# Fitting an antibody to a Streptomyces acyl carrier protein

The binder, an antibody Fv, covers a surface of short helices and loops on a Streptomyces acyl carrier protein, where hydrophobic side chains lie among charged ones. All structures and outcomes here are computed, and none has been checked by experiment.

Target: MTMIANIDDLRAQIAGALEVEPEEVADEAHFTEELDFDSLMLLEVATRVEKKYGIPVDDVLVSGAQSLAELHAFVVSKTADESAA

Starting design: VH: DVQLQESGPSLVKPSQTLSLTCSVTGDSKNILIMSWIRKFPGNRLEYMGYVHIDGEAQYNPSLKSRISITRDTSKNQYYLDLNSVTTEDTATYYCANYATSYWGQGTLVTVSA VL: DIVLTQSPATLSVTPGNSVSLSCRASQSIGIELHWYQQKSHESPRLLIKFGELLASGIPSRFSGSGSGTDFTLSINSVETEDFGMYFCQQGKSYSWTFGGGTKLEIK

The predicted pose of the binder on its target:
């Protein structure tokens, strides 16, 4: 493992997918209810996570993460597991 | 807000196909993964499988040969078909949007001769 | 398959006291452990995601801890509405499995 997920890096990926500024993506903001994500935006976020951290898109989508904080916890868990293996 | 409701027969005979429908009301854009979970007598829960928004499904390997999970986006409905049932398939069946609080109320299906 | 063993099977408590519920995984699942509550005649309700993150709308008297194989759900000052079944579920390896449940009942 050569990369440890930083919440601000992940915020930037989400903000990029939404085409908004990072400051508009609060840690606890609910993706679909507060940030108005649709399924295409969630897929775009999953694709960016796969590209940056190597986590398969399907794993990201089924993680159940619905906020930046939850997605960050998931990503840290997946990258720490690869490091330990 | 999303609400889920299971419907289908409450009694099915052995060897038949169990067919259930999950109907969605409210904002369906929040449904990426629709799952089917069952609760056996004795409170054991089993994750049966899911269908993704793109129509692809994944199944519990123990059920793979007899299960199908599908959807009809025009009706906002999701379906569970379980073939060749036995009395061991008696359970309360739930549909749920994975890893959220959006679960259906559950429907008890009894498999009996 | 990853087996989740919950203990105790039944926990009797007087309202106002605090309790801890255990979930042990047969192999490491990192932090990919979720907790659900199911009261009588209700559908399951998500309490905790990823070992320790409170789900939306869940009272702060609930907390989760642990990683790897040993996880704990704690309820500080149990209220009468808290009685019911508690299940853990792992999200690490498909097919996702549930623990056998802990019944929290009034003493």
């Amino acid at each position: 493992m050569t990369m440890i997920a930083n919440i601000d890096d992940l915020r930037a990926q989400i903000a990029g997918a939404l085409e908004v500024e990072p400051e508009e993506v609060a840690d606890e903001a609910h993706f679909t209810e507060e940030l108005d994500f649709d399924s295409l935006m969630l897929l775009e976020v999953a694709t960016r996570v796969e590209k940056k951290y190597g986590i398969p898109v399907d794993d990201v989508l089924v993680s159940g993460a619905q906020s930046l904080a939850e997605l960050h916890a998931f990503v840290v868990s997946k990258t720490a597991d690869e490091s330990a293996a | 807000d999303v609400q889920l409701q299971e419907s289908g027969p409450s009694l099915v005979k052995p060897s038949q196909t169990l067919s259930l429908t999950c109907s969605v009301t409210g904002d369906s854009k929040n449904i990426l993964i629709m799952s089917w979970i069952r609760k056996f007598p004795g409170n054991r829960l089993e994750y049966m499988g899911y269908v993704h928004i793109d129509g692809e499904a994944q199944y519990n390997p123990s059920l793979k040969s007899r299960i199908s999970i599908t959807r009809d986006t025009s009706k906002n409905q999701y379906y569970l078909d379980l073939n060749s049932v036995t009395t061991e398939d008696t359970a309360t069946y739930y549909c749920a949007n994975y890893a959220t609080s959006y679960w259906g109320q559950g429907t008890l299906v009894t498999v009996s001769a | 398959d990853i087996v989740l063993t919950q203990s105790p099977a039944t926990l009797s408590v007087t309202p106002g006291n605090s309790v801890s519920l255990s979930c042990r995984a047969s192999q490491s699942i990192g932090i990919e452990l979720h907790w659900y509550q199911q009261k009588s005649h209700e559908s399951p309700r998500l309490l905790i995601k990823f070992g320790e993150l409170l789900a939306s709308g869940i009272p702060s008297r609930f907390s989760g801890s642990g990683s790897g194989t040993d996880f704990t759900l704690s309820i500080n000052s149990v209220e009468t509405e808290d009685f019911g079944m508690y299940f853990c579920q792992q999200g690490k390896s498909y097919s996702w499995t549930f623990g056998g449940g802990t019944k929290l009942e009034i003493k």

H: and L: mark the binder's heavy and light chains, and unprefixed residues are the target's. Numbering runs sequentially along each chain. Each mutant is made from, and compared with, the parent sequence, meaning the best design so far.

## The light chain at Glu70 and Lys78

Q: Framework residue L:Lys49 forms a salt bridge with Glu70 and hydrogen-bonds to the Gly64 backbone. What does L:lysine 49 to asparagine do to predicted affinity?

A: Nothing meaningful, and the parent sequence stays. Asparagine gives up both interactions but hydrogen-bonds to Glu70, which may compensate.

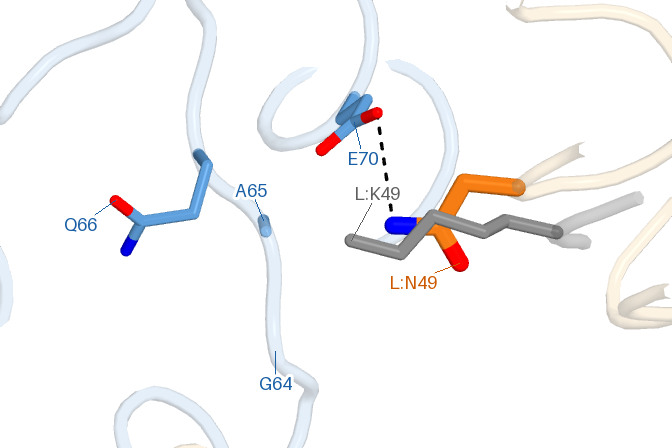
L:lysine 49 to asparagine near Gly64 and Glu70, with the old side chain gray, the new orange and the target blue. The close-ups each come from a single predicted structure, whose polar contacts are dashed; some don't hold up in repeat predictions, and the text doesn't count them.

Q: L:Glu32, in CDR-L1, pairs with Lys78 but lies near the like-charged Asp81. How does L:glutamate 32 to serine affect the computed favourability of binding?

A: It drops sharply, leaving no reliable model of the complex. The salt bridge probably outweighs any repulsion, and serine is too short and uncharged to replace it.

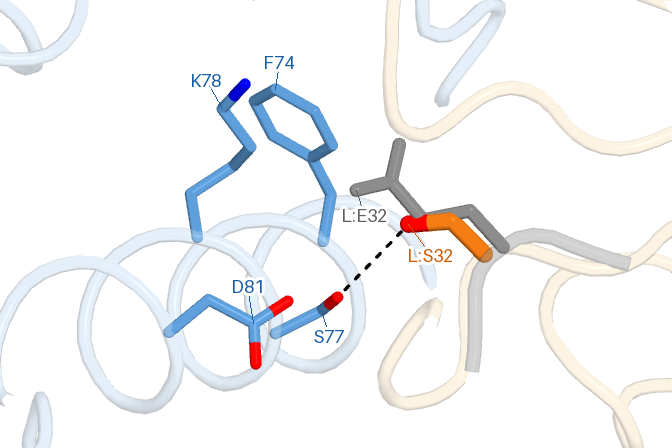
L:glutamate 32 to serine near Lys78 and Asp81.

Q: L:Leu53, in CDR-L2, rests against Glu70, while L:Gly91 has no steady target contact. Is modelled binding tighter, looser or the same with L:leucine 53 to phenylalanine plus L:glycine 91 to valine?

A: Tighter, and this becomes the parent sequence. The ring covers Ala69, Glu70 and Ala73, and L:His34 gains a hydrogen bond to the Ser63 backbone. Broader packing plausibly helps, though valine, still without steady contact, could contribute indirectly.

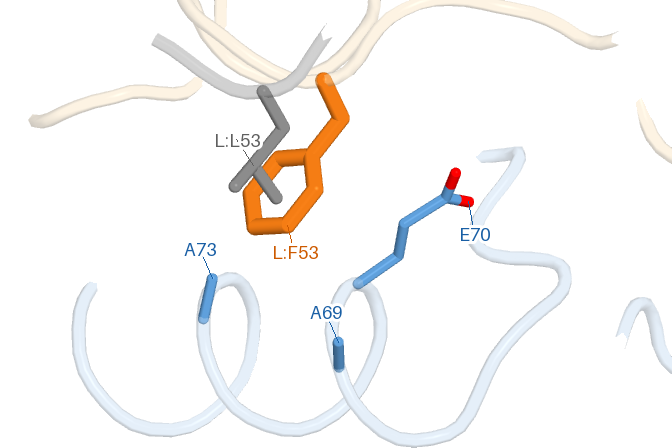
L:leucine 53 to phenylalanine beside Ala69, Glu70 and Ala73.

## Hydrophobic contacts and their surroundings

Q: In CDR-H1, H:Leu32 contacts Ser39, Leu42, Leu43 and Leu61, and H:Ile33 contacts Val62. L:Ile29 grazes Ser77. What would you expect from H:leucine 32 to phenylalanine, H:isoleucine 33 to tryptophan and L:isoleucine 29 to leucine?

A: Probably weaker binding. The rings find no new partners, the Leu43 contact disappears, and hydrogen bonds to Ser39 and Asp58 are lost nearby. The added bulk may displace the heavy chain.

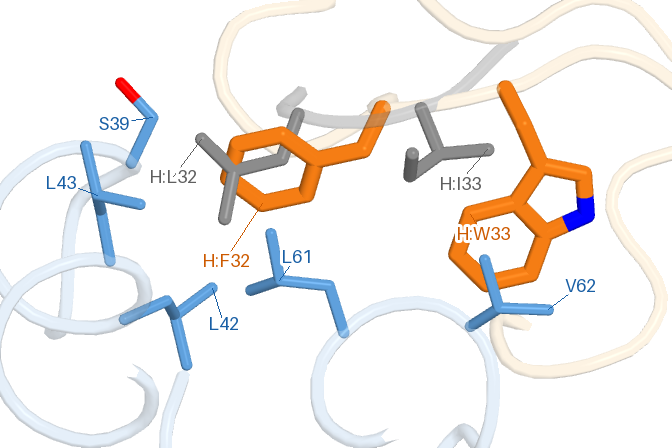
H:leucine 32 to phenylalanine and H:isoleucine 33 to tryptophan beside Leu42, Leu43, Leu61 and Val62.

Q: L:Phe53 covers Ala69, Glu70 and Ala73. What does L:phenylalanine 53 to arginine do to predicted affinity?

A: Lowers it greatly, and the binder's placement becomes uncertain. Despite the nearby glutamate, this alanine-lined patch seems to prefer a nonpolar ring to a flexible, charged side chain.

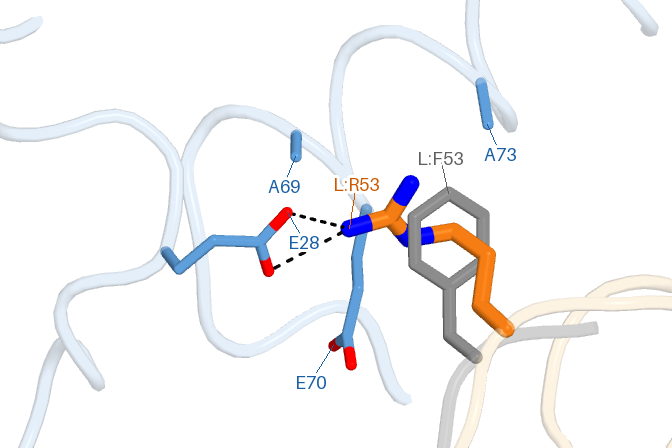
L:phenylalanine 53 to arginine near Glu28, Ala69, Glu70 and Ala73.

Q: L:Phe50 lies against Ser63, Gly64, Ala65, Glu70 and Phe74, L:Phe53 covers the adjacent alanines, and L:Gly30 skims Ser77. How does computed favourability respond to L:glycine 30 to methionine, L:phenylalanine 50 to glutamine and L:phenylalanine 53 to methionine?

A: It falls steeply, with no dependable structure. Removing both rings likely costs much of the light chain's packing, though the three mutations cannot be separated.

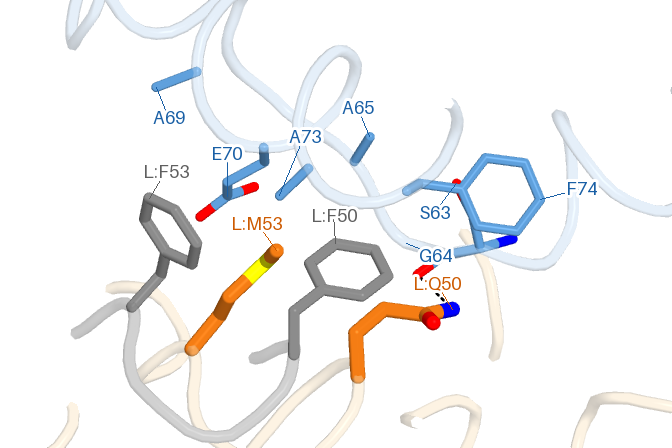
L:phenylalanine 50 to glutamine and L:phenylalanine 53 to methionine near Ser63, Glu70, Ala73 and Phe74.

Q: H:Lys29 pairs with Asp36 and hydrogen-bonds through its backbone to Ser39, while L:Phe53 spans Ala69 to Ala73. What is the predicted verdict on H:lysine 29 to arginine with L:phenylalanine 53 to arginine?

A: Much looser. H:Arg29 keeps the lysine's contacts, while L:Arg53 gains a salt bridge to Glu28 but leaves Ala73. Given its effect alone, L:Arg53 is the likely cause.

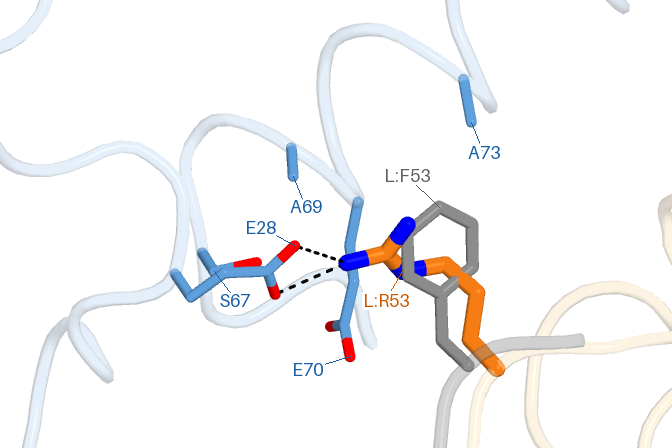
L:phenylalanine 53 to arginine among Glu28, Ala69, Glu70 and Ala73.

Q: In CDR-H3, H:Tyr98 brushes Val62 and Gly64, and H:Thr100 has no steady partner. L:Glu32 contacts Phe74 and Lys78. What would you expect of H:tyrosine 98 to arginine, H:threonine 100 to serine and L:glutamate 32 to asparagine?

A: Probably far weaker binding, and no trustworthy arrangement emerges. Asparagine, like serine, cannot form the Lys78 salt bridge, although the heavy-chain mutations may also hurt.

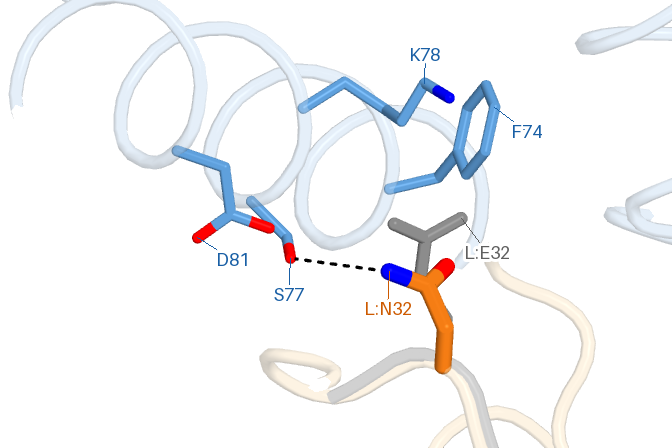
L:glutamate 32 to asparagine near Phe74, Lys78 and Asp81.

## CDR-L1 and the heavy chain at Val62

Q: L:Ile29 only grazes Ser77. What does L:isoleucine 29 to glycine do to predicted affinity?

A: Lowers it. Glycine just brushes Asp81, while L:Ile31 loses its packing against Ser77 and L:Glu32 its packing against Lys78. The isoleucine probably braces the loop that positions these neighbours.

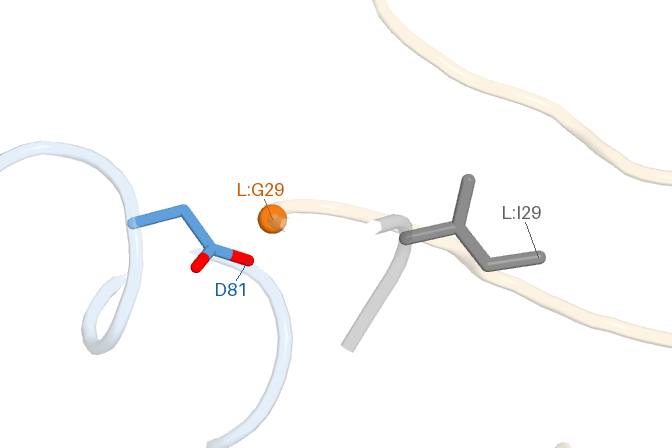
L:isoleucine 29 to glycine near Asp81, with the old binder laid onto the new pose.

Q: H:Tyr50 hydrogen-bonds to Asp58 and touches Val62, L:Ile31 contacts Ala73 and Ser77, and L:Phe53 covers Ala69 to Ala73. How is computed favourability affected by H:tyrosine 50 to phenylalanine, L:isoleucine 31 to threonine and L:phenylalanine 53 to asparagine?

A: It goes far down, and the complex cannot be modelled reliably. The hydroxyl serving Asp58 is gone and both hydrophobic partners of Ala73 turn polar; any of these could matter.

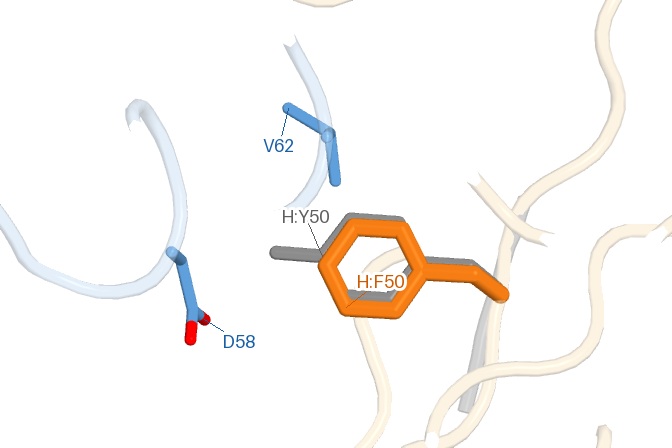
H:tyrosine 50 to phenylalanine near Asp58 and Val62, with the mutant laid onto the earlier design's pose.

Q: H:Ile33 sits against Val62, and L:Gly30 skims Ser77. Is modelled binding tighter, looser or the same after H:isoleucine 33 to arginine and L:glycine 30 to aspartate?

A: Far looser, with no clear docking. Arginine would put charge against a hydrophobic residue, and aspartate might repel Asp81, but neither is tested alone.

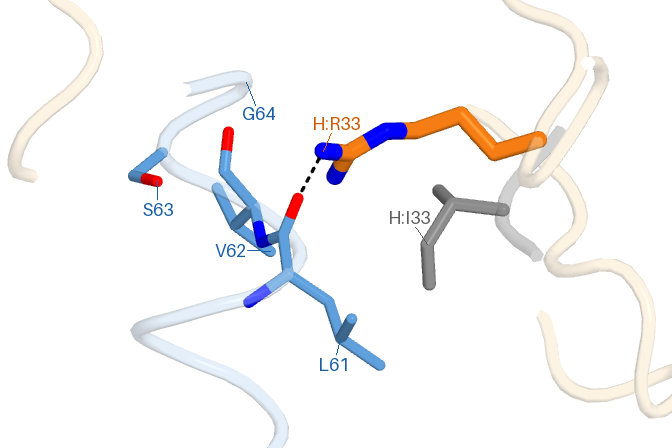
H:isoleucine 33 to arginine near Leu61 and Val62.

Q: L:Ile31 contacts Ala73 and Ser77. What would you expect L:isoleucine 31 to valine to do to binding strength?

A: Probably nothing, so the parent sequence stands. Valine loses Ser77 but keeps Ala73, suggesting that a smaller branched hydrophobic residue suffices.

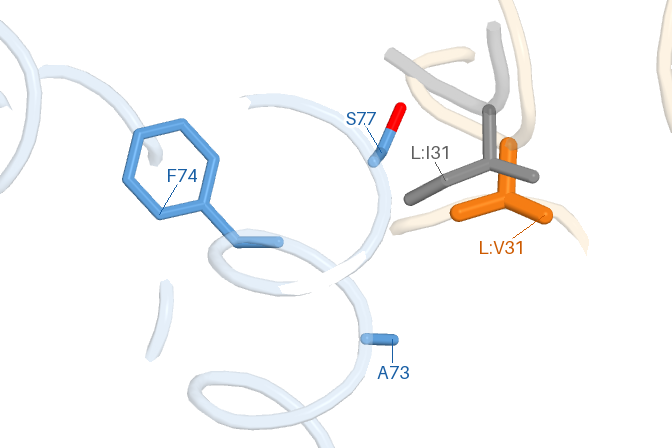
L:isoleucine 31 to valine beside Ala73 and Ser77.

## CDR-L3 and CDR-H2 at Asp81 and Asp58

Q: L:Lys92 forms a salt bridge with Asp81 and a backbone hydrogen bond to Lys78. What does L:lysine 92 to histidine do to predicted affinity?

A: Raises it, and the mutation is carried forward. Histidine keeps the backbone bond and hydrogen-bonds to Asp81. Being mostly neutral, it may satisfy the aspartate without repelling Lys78.

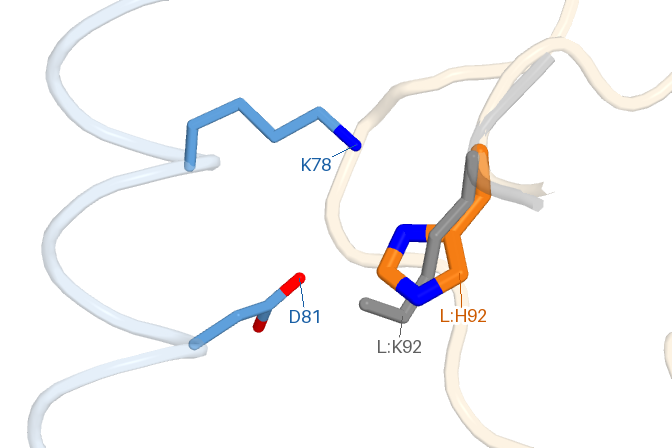
L:lysine 92 to histidine beside Lys78 and Asp81.

Q: H:His52 lightly touches Leu43, Asp58 and Leu61, L:Ser93 has no steady contact, and L:Trp96 meets Val62. How does computed favourability change with H:histidine 52 to arginine, L:serine 93 to threonine and L:tryptophan 96 to leucine?

A: It goes up, and all three join the parent sequence. Arginine forms a salt bridge with Asp58 and lies against Leu61, leucine retains Val62, and threonine adds no steady contact. The charge pair is a plausible explanation, though it is not isolated.

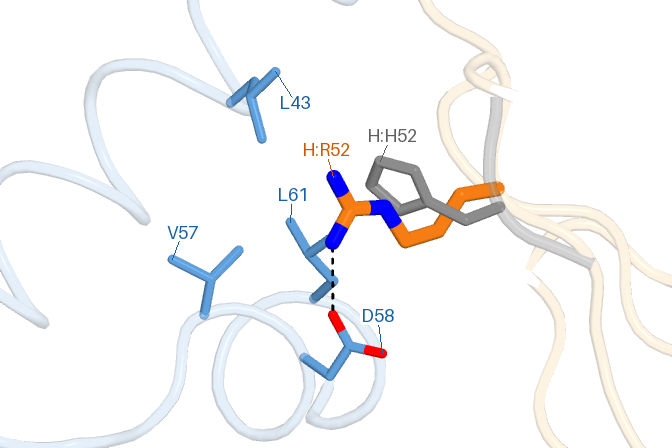
H:histidine 52 to arginine beside Asp58 and Leu61.

## The Gly64 loop and surrounding helices

Q: L:Lys49 still links the Gly64 backbone and Glu70. What is the predicted verdict on L:lysine 49 to tyrosine?

A: Much looser. Tyrosine only skims Gly64, Gln66 and Glu70, while L:Phe53 loses Ala69 and L:His92 its hydrogen bond to Asp81. Since asparagine is tolerated in an earlier parent sequence, bulk or the missing bond to Glu70 seems a likelier cause than lost charge.

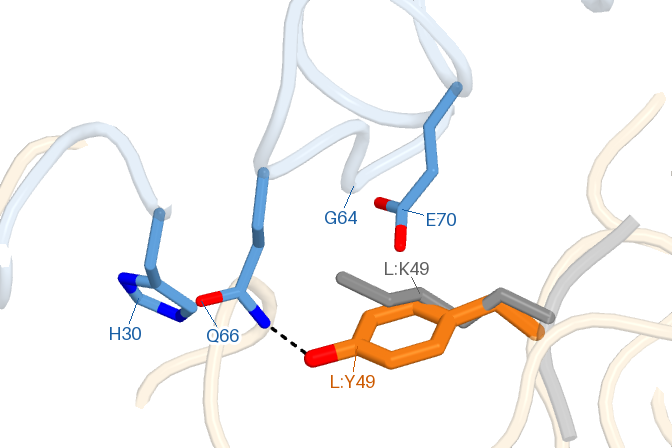
L:lysine 49 to tyrosine near Gly64, Gln66 and Glu70.

Q: H:Leu32 contacts Ser39, Leu42, Leu43 and Leu61, L:Gly30 skims Ser77, and L:Glu32 bonds to Ser77 and Lys78. What would you expect from H:leucine 32 to aspartate, L:glycine 30 to isoleucine and L:glutamate 32 to aspartate?

A: Probably much weaker binding. L:Ile30 reaches Ser77 and Asp81, but H:Asp32 loses Leu43 and places charge among leucines. L:Asp32 touches only Phe74, apparently too short to reach Lys78. Either aspartate could be responsible.

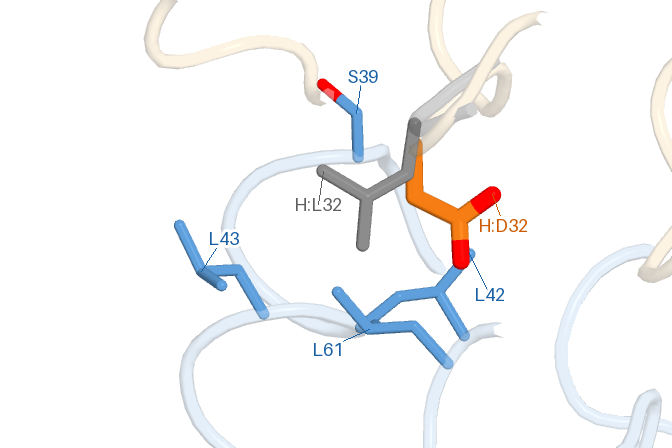
H:leucine 32 to aspartate among Ser39, Leu42, Leu43 and Leu61.

Q: H:Asn30 touches Thr32, L:Phe50 lies between the Gly64 loop and Phe74, and L:Ser56 brushes Glu33. What do H:asparagine 30 to glycine, L:phenylalanine 50 to tyrosine and L:serine 56 to proline do to predicted affinity?

A: Lower it greatly. Tyrosine adds hydrogen bonds to Ser63 and Ala65, glycine trades Thr32 for a backbone bond to Ser39, and proline grazes His30. Packing against Gly64 and Ala69 is lost, but the contacts do not explain so large a drop.

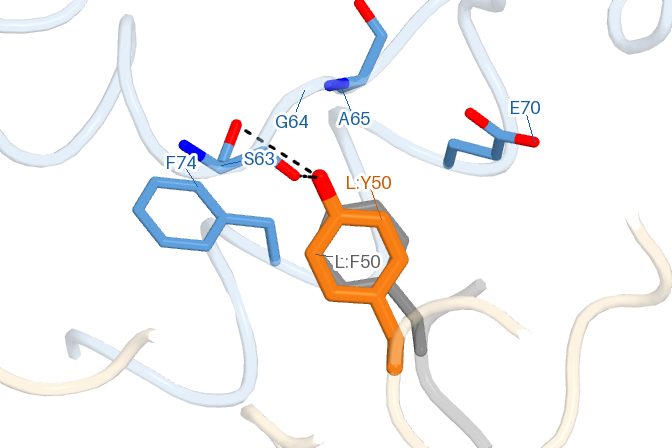
L:phenylalanine 50 to tyrosine beside Ser63, Ala65, Glu70 and Phe74.

## What the target wants from a binder

The best design carries H:Arg52, L:Phe53, L:Val91, L:His92, L:Thr93 and L:Leu96. It is predicted to bind far better than the start, with a confidently modelled interface.

Final design: VH: DVQLQESGPSLVKPSQTLSLTCSVTGDSKNILIMSWIRKFPGNRLEYMGYVRIDGEAQYNPSLKSRISITRDTSKNQYYLDLNSVTTEDTATYYCANYATSYWGQGTLVTVSA VL: DIVLTQSPATLSVTPGNSVSLSCRASQSIGIELHWYQQKSHESPRLLIKFGEFLASGIPSRFSGSGSGTDFTLSINSVETEDFGMYFCQQVHTYSLTFGGGTKLEIK

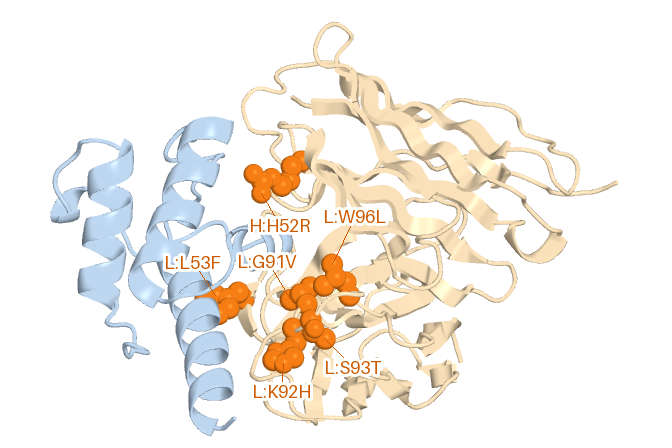
The whole final complex, target pale blue and binder pale orange, with side chains that differ from the start as orange spheres.

Single mutations give the clearest guidance. The predictions favour glutamate at L:32 to reach Lys78, histidine at L:92 for Asp81, and phenylalanine over arginine at L:53, above Ala69 and Ala73. Position L:49 accepts lysine or asparagine as a partner for Glu70, L:31 accepts isoleucine or valine, and L:29 seems to need a side chain to support its loop.

Less certainly, from combined mutations, they favour aliphatic residues at H:32, H:33 and L:96 against the patch around Leu42, Leu61 and Val62, phenylalanine at L:50 beside Phe74, and H:Tyr50 with H:Arg52 around Asp58.

They disfavour charge on the hydrophobic patches, shortening L:Glu32, and bulky rings at L:49 or, more tentatively, H:32 and H:33. Extra salt bridges or hydrogen bonds do not by themselves ensure better predicted binding.